# Swap by swap: a nanobody against a putative pre-16S rRNA nuclease

The target is a putative pre-16S rRNA nuclease from Actinomycetota.

Target sequence: MRVLGLDIGSVRVGVAISDPSGSVAVPRTVLDAKRLFDDPSELKAIVEDEGVGLLVVGLPVTMAGEEGPQADRARSAGDALGAALGVPVEYFDERLTSAEASAAMRSGGVKTRDQRGRIDAAAAALMLQAYLDSRKARRSDGK

Starting nanobody, numbered sequentially rather than by an antibody scheme: EVQLVESGGGLVQAGGSLRLSCVASGIIIGDRAMAWYRQPPGNERDWVATISKEFILYADSVKGRFTVSRDNAKNTLYLQMNSLEPEDTATYYCWDAKTRIWGQGTLVTVSS

Folding the sequences together gives this model.
């Protein structure tokens, strides 16, 4: 089954999707946050058309691992979308992935609206890939 | 021991209004993510509305006519349904995201 990754920002939501085996994440699109929460039908269509069975939402915790207001908002948003989409939701700690992804993307600069969208979708893909890799490592550890 | 009990369904004429209630026991609903779903006769269960701490979402078919809310003093989730249409005829279910528990449902019939 495919896994959908969301990087929920205040303005934009980065969307990534896995291959059918749930091994490799790729950027899918970027959505306007206000539009998405006003009408989730575009995201629902992606979930139905691609056969998505799991939603992974990035969780912006502090460096100490504490959940502040932004993590609370991400959980509230992810829970609401999961209920609307009819799929289970998991949350993934963005600390290491988010910092590395941000640094890599900022080295190229922000030029246009299209480039900002690609950056947001790519960030979601890096988060989703880290989730898939961590899941695969736990299953293959065999201990 | 968690229970969700819906009430307020009934027969109403098109254009009318109803308010559904979902009383929770065994949990405190607080700011939890909760939803209303409905199952039209002979059809699959469809999402209607969701409320969470910071977000309220509606299906396009009910937007502007239905309002989800809650009263924490009464540990109750509400669905206010206005401008009802025959297509709104369904059994309405309350759902809690954390426990994934459904209520028993309450039947709404909208006559033309």
């Amino acid at each position: 089954m495919r896994v959908l990754g969301l990087d929920i920002g205040s303005v934009r939501v980065g969307v990534a999707i896995s291959d059918p085996s749930g091994s490799v994440a790729v950027p899918r699109t970027v959505l306007d946050a206000k539009r998405l929460f006003d009408d989730p039908s575009e995201l629902k269509a992606i979930v139905e058309d691609e056969g998505v069975g799991l939603l992974v939402v990035g969780l912006p915790v502090t460096m100490a691992g504490e959940e502040g207001p932004q993590a609370d908002r991400a959980r509230s948003a992810g829970d609401a979308l999961g209920a609307a989409l009819g799929v289970p939701v998991e949350y993934f700690d963005e600390r290491l992935t988010s910092a590395e992804a941000s640094a890599a993307m900022r080295s190229g600069g922000v030029k246009t609206r299209d480039q900002r969208g690609r950056i947001d979708a790519a960030a979601a893909a890096l988060m989703l890939q880290a989730y898939l890799d961590s899941r695969k490592a736990r299953r293959s550890d065999g201990k | 021991e968690v229970q969700l009990v819906e009430s307020g369904g009934g027969l109403v004429q098109a254009g009318g209004s109803l308010r559904l209630s979902c009383v929770a026991s065994g949990i405190i609903i607080g700011d939890r993510a909760m939803a209303w779903y409905r199952q039209p006769p002979g059809n699959e269960r469809d999402w209607v509305a969701t409320i969470s701490k910071e977000f309220i979402l509606y299906a396009d078919s009910v937007k502007g006519r239905f309002t989800v809310s809650r009263d924490n003093a009464k540990n109750t989730l509400y669905l206010q349904m206005n401008s009802l249409e025959p297509e709104d005829t369904a059994t309405y279910y309350c759902w809690d995201a954390k426990t994934r528990i459904w209520g028993q449902g309450t039947l709404v019939t909208v006559s033309s």

All the structures and binding effects described here are predictions, and none has been measured.

## I56→N

The first variant replaces I56, in the binder's CDR2 loop, with asparagine, and its predicted affinity is lower than that of the starting design. The isoleucine only grazes target F37, yet with a polar amide in its place the complex can no longer be modelled reliably. So faint a contact does not explain the loss, although the isoleucine may help shape CDR2. The starting design remains the parent, the best design so far and the one on which the next swap is made.

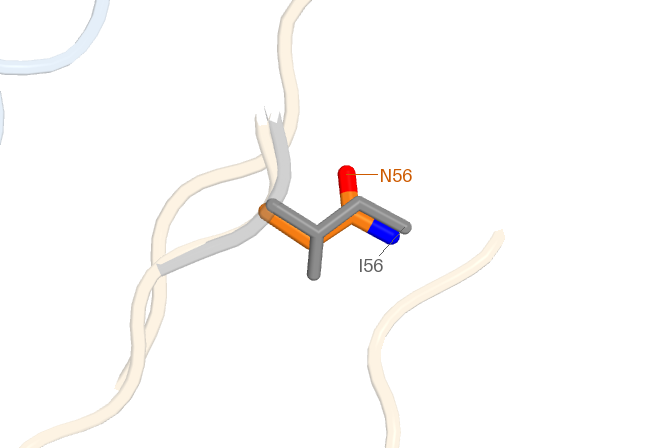
Binder swap I56→N, with the old side chain in gray and the new one in orange; target residues, blue in these close-ups, are too distant to be drawn here. In every panel, a dashed line is a polar contact in that particular model; only those that persist from model to model count as bonds in the text.

## F55→W

Enlarging binder F55 to tryptophan is predicted to be strongly deleterious. In the parent, the phenyl ring nestles among target F37, R73, S76 and A77, all on helices. Tryptophan is also aromatic, but the variant finds no convincing position on the target. The site may simply be too tight for a double ring.

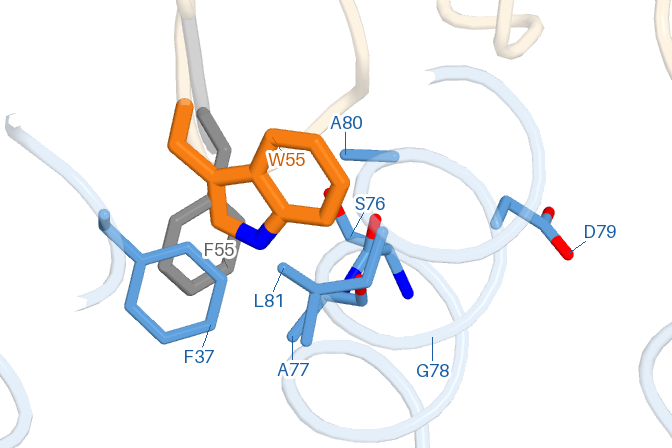
F55→W laid onto the parent's pose, with target F37 and the stretch from S76 to L81.

## F55→L

Leucine at the same binder position gives a far poorer predicted binder than the parent. The placement of this variant is too uncertain to say which of the ring's contacts survive. Leucine is hydrophobic but smaller and branched, which suggests that the site rewards the size and flat face of phenylalanine as well as its greasiness. F55 stays.

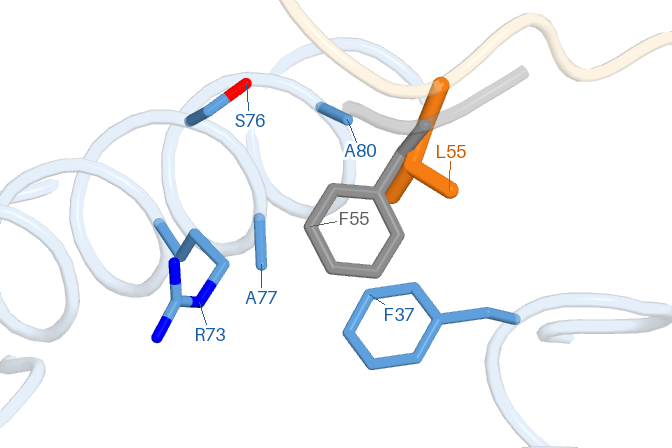
F55→L beside target F37, R73, S76, A77 and A80.

## S52→R

With arginine in place of binder S52, predicted affinity is much lower. This small CDR2 serine sits against target S76 and hydrogen bonds to both its side chain and its backbone. The arginine variant yields no trustworthy model of the complex. A long, charged side chain probably cannot fit so close to the helix or reproduce the short reach of a hydroxyl, and the swap is dropped.

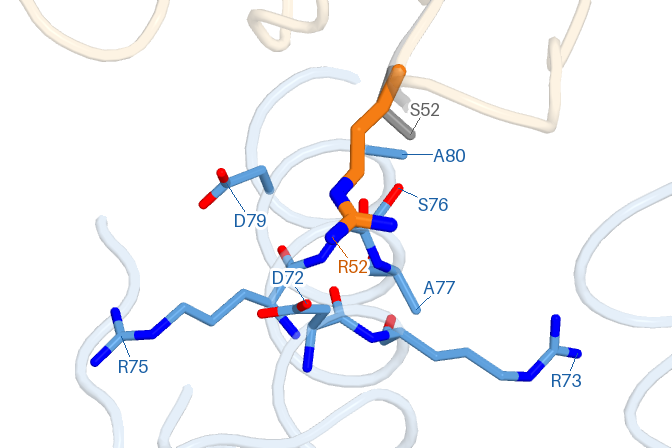
S52→R superimposed on the parent's pose, with target residues including D72, R75, S76 and D79.

## Y58→N

Swapping Y58 in the binder's CDR2 for asparagine makes a variant that is far inferior by the score. The tyrosine only brushes target P40, but without it the nanobody's position becomes uncertain. Direct contacts do not account for a drop this large, so the ring may be supporting the binder's own structure. The parent is unchanged.

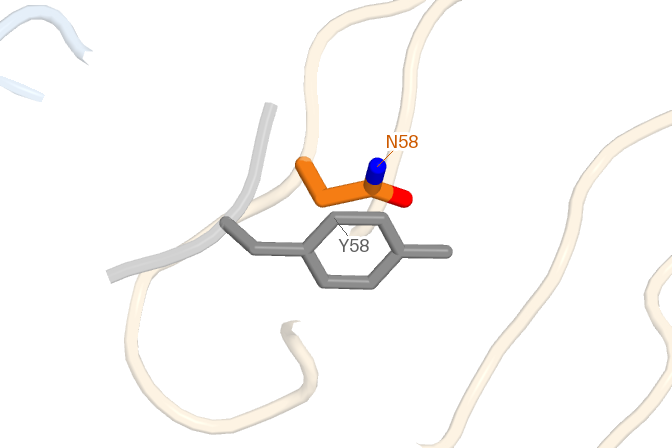
Y58→N, with no target residue near enough to be shown.

## A97→N

In the binder's CDR3, A97→N is predicted to be beneficial. The alanine makes no consistent contact with the target, whereas the longer asparagine reaches target A83 and rests against it. Elsewhere, binder S52 shifts its packing from target S76 to A80. The gain plausibly comes from bringing an idle position into the interface, and the variant with N97 becomes the parent.

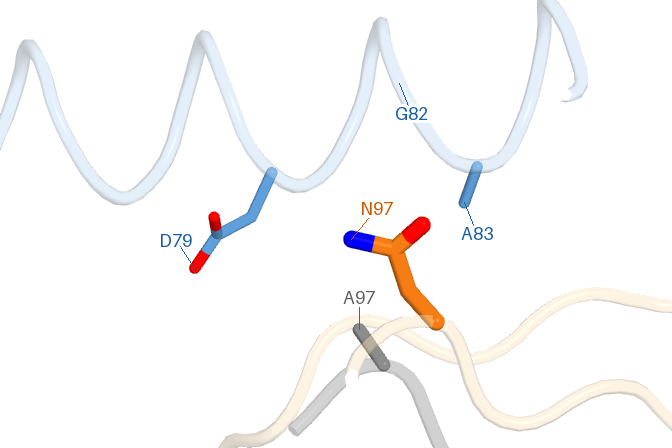
A97→N next to target D79, G82 and A83.

## R100→Y

Tyrosine in place of binder R100, also in CDR3, gives a poorer predicted binder than the new parent. The arginine lies against P88 in a target loop, while the tyrosine makes no lasting contact. Binder N97 also loses its packing against target A83, although binder L57 picks up target L81. A stiff ring seems less able than a long, flexible chain to reach the loop, and R100 is kept.

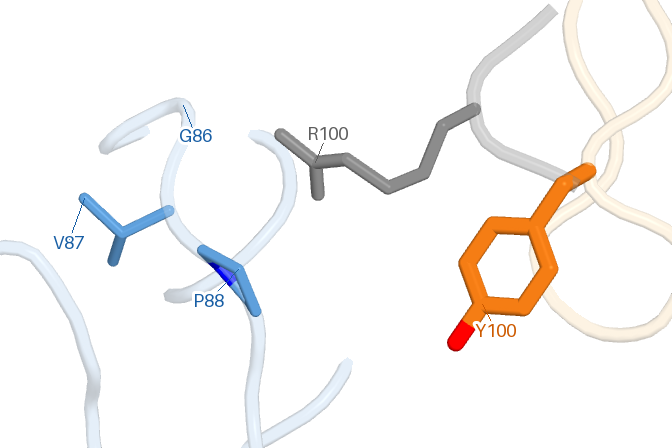
R100→Y with target G86, V87 and P88.

## F55→D

Predicted affinity is far lower when binder F55 becomes aspartate. The new residue does form hydrogen bonds, to target S76 and to the backbone of A77. However, the ring's packing against target F37, R73, S76 and A77 is gone, as is the backbone hydrogen bond from binder K53 to target S76. A carboxylate is costly to strip of water, and its polar bonds apparently cannot make up for the lost packing. The swap is discarded.

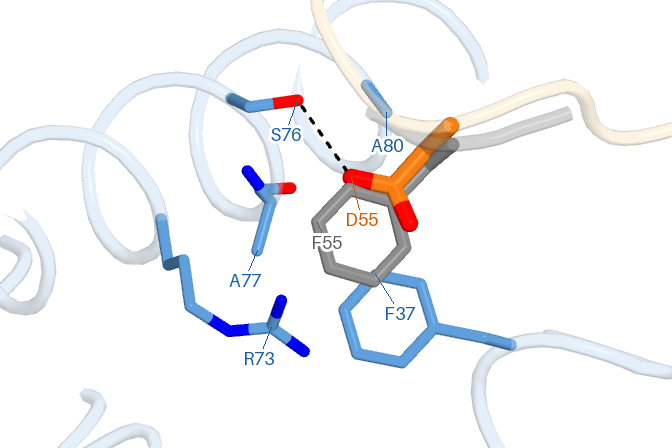
F55→D among target F37, R73, S76, A77 and A80.

## F55→L with N97 in place

Binder F55→L, now made on the parent that carries N97, is predicted to be highly deleterious. As before, a well-seated ring gives way to a complex with no dependable arrangement. The extra CDR3 contact does not appear to make the phenylalanine any easier to replace, so the parent stands.

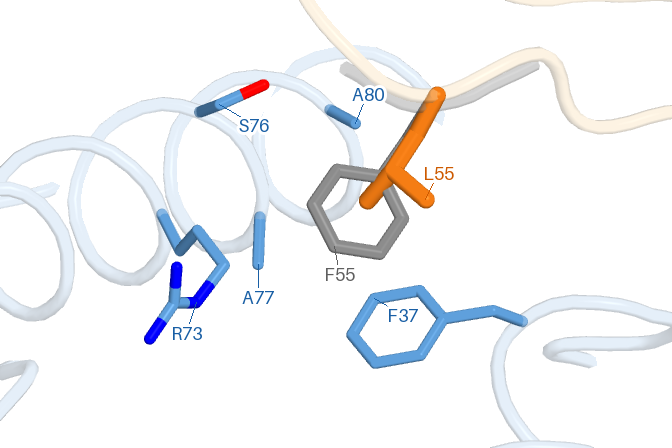
F55→L in the N97 background, with target F37, R73, S76, A77 and A80.

## E54→Y

The variant with tyrosine in place of binder E54 is superior by the score. In the parent, this CDR2 glutamate forms a salt bridge with target R73, packs against R73 and S76, and uses its backbone to hydrogen bond to S76. Tyrosine gives up the salt bridge, keeps the rest, and adds both packing and a hydrogen bond with target D72. Binder K53 also settles against D72, while binder S52 and N97 lose their packing with target A80 and A83, respectively.

An exposed salt bridge is often worth little because water competes for both charges. A neutral ring that covers more of the helix, without placing a negative charge near target D72, may suit this spot better. Y54 joins N97 in the parent.

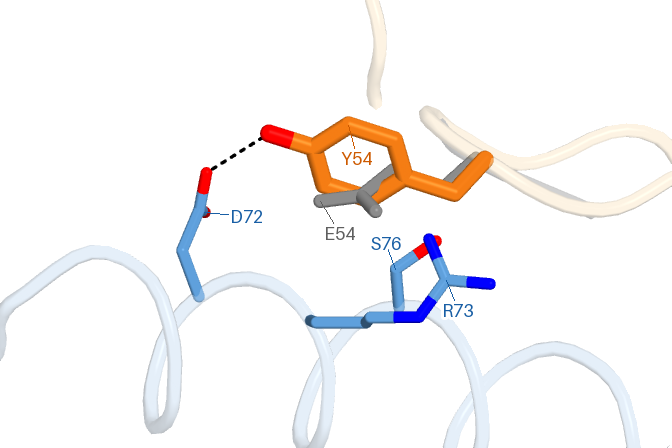
E54→Y alongside target D72, R73 and S76.

## N97→R

Changing binder N97 to arginine produces a much poorer predicted binder. In the current parent, the asparagine touches target D79 and hydrogen bonds to it. Arginine also touches D79, forms a salt bridge with it and extends to target V89. These contacts look favorable and do not explain the result. The cost of fitting and immobilizing a large charged side chain is one possible cause. N97 is retained.

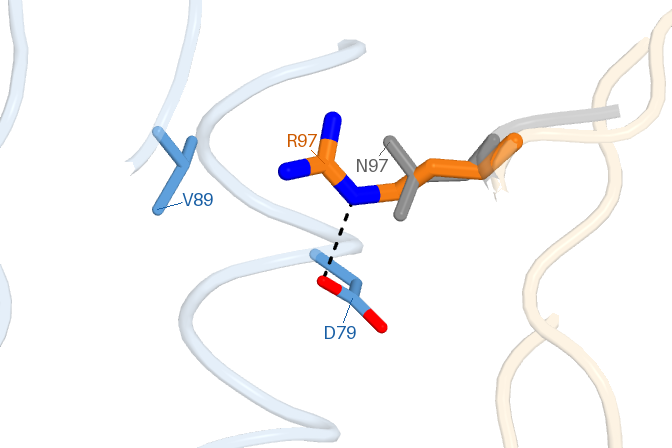
N97→R with target D79 and V89.

## K53→H

Predicted affinity is higher with histidine in place of K53 in the binder's CDR2. The lysine packs against target D72 and forms a salt bridge with it, and its backbone hydrogen bonds to target S76. Histidine keeps only the backbone bond, and binder Y54 loses its hydrogen bond to D72 as well.

The new contacts appear elsewhere. Binder A35 now meets target A83, and the binder's framework residue Y37 gains hydrogen bonds to the backbone of target A84 and G86. Letting go of D72 may allow the nanobody to sit more closely at the other end of the helix. H53 is carried forward with Y54 and N97.

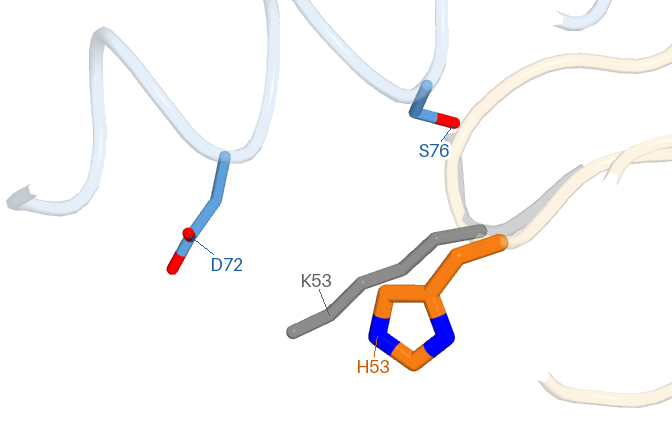
K53→H near target D72 and S76.

## Y58→F

Binder Y58→F removes only a hydroxyl group and is predicted to be severely deleterious. The tyrosine lightly touches target D38, and the phenylalanine makes similarly marginal contact with D38 and P40. Farther away, binder A35 loses its packing against target A83, and binder Y37 and N97 lose their hydrogen bonds to the backbone of target G86 and G82, respectively. Together with the asparagine result, this suggests that the whole tyrosine, ring and hydroxyl, helps hold the binding face in position. Y58 stays.

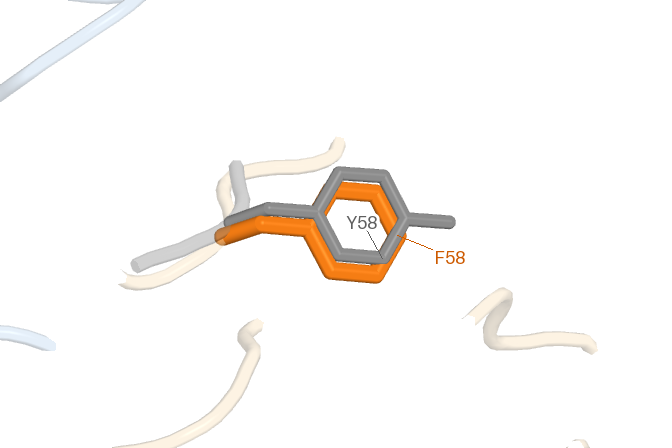
Y58→F, with no target residue within drawing distance.

## R100→L

With leucine replacing binder R100, the variant is inferior to the parent by the score. Here the arginine both leans on target P88 and hydrogen bonds to the backbone of G86, while leucine holds no stable contact. Binder W95 gains packing against target A83 and G86, but binder N97 loses its bond to the backbone of target G82. Like tyrosine, leucine seems to lack the flexible reach this position calls for, and the swap is not kept.

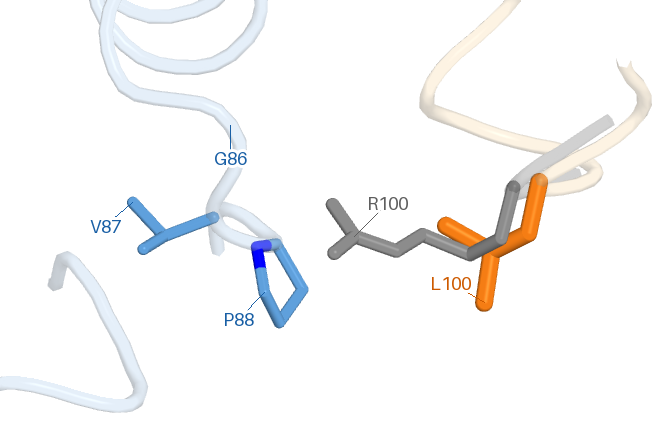
R100→L by target G86, V87 and P88.

## N97→V

Valine in place of binder N97 leaves predicted affinity far lower. In this parent, the asparagine packs against target A83 and hydrogen bonds to the backbone of G82 and V87, where the helix gives way to a loop. Valine's branched, nonpolar side chain cannot make those bonds, and the variant has no well-defined placement. Since alanine and arginine also trail asparagine, a compact polar amide looks like the best match among the residues tried.

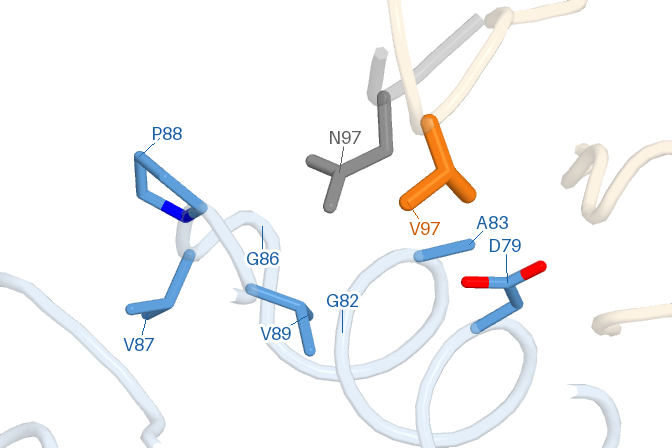
N97→V overlaid on the parent's pose, with target residues including D79, G82, A83 and V87.

## The design with K53→H, E54→Y and A97→N

The best design overall carries these three swaps. It is a far better predicted binder than the starting nanobody, and its interface is modelled with confidence.

Final sequence: EVQLVESGGGLVQAGGSLRLSCVASGIIIGDRAMAWYRQPPGNERDWVATISHYFILYADSVKGRFTVSRDNAKNTLYLQMNSLEPEDTATYYCWDNKTRIWGQGTLVTVSS

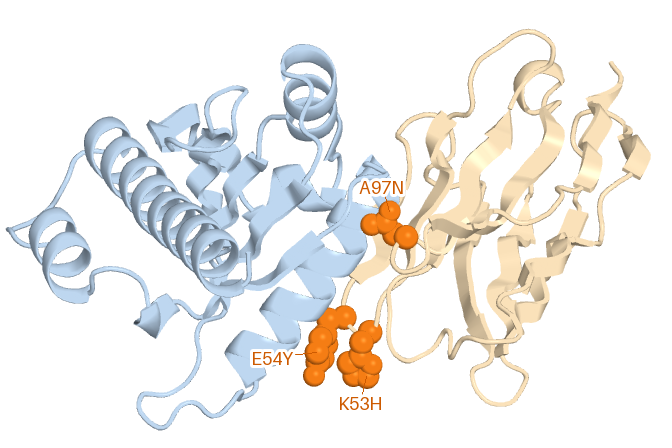
The whole final complex, with the target in pale blue, the binder in pale orange and the changed side chains H53, Y54 and N97 as orange spheres.

## What this target wants from a binder

The predictions favor a binder that follows the target helix from D72 to A84 and continues onto the loop beyond it. In the binder's CDR2, that means a small hydrogen-bonding serine at 52 against target S76, and phenylalanine at 55 against target F37, S76 and A77. Tyrosine at binder position 54 and histidine at 53 are preferred to the original charged residues, even though each costs a salt bridge.

Toward the loop, the favored contacts are largely hydrogen bonds to the target backbone. Binder Y37 reaches target A83, A84 and G86, the compact amide of binder N97 reaches G82 and V87, and the long side chain of binder R100 spans G86 and P88. Binder A33, A35, W47, T50 and L57 supply further packing, though no swap tests them.

The predictions argue against a larger, aliphatic or charged replacement for binder F55, arginine at 52, arginine or valine at 97, and tyrosine or leucine at 100. They also favor keeping binder I56 and Y58, which hardly touch the target but lose predicted affinity with every replacement tried.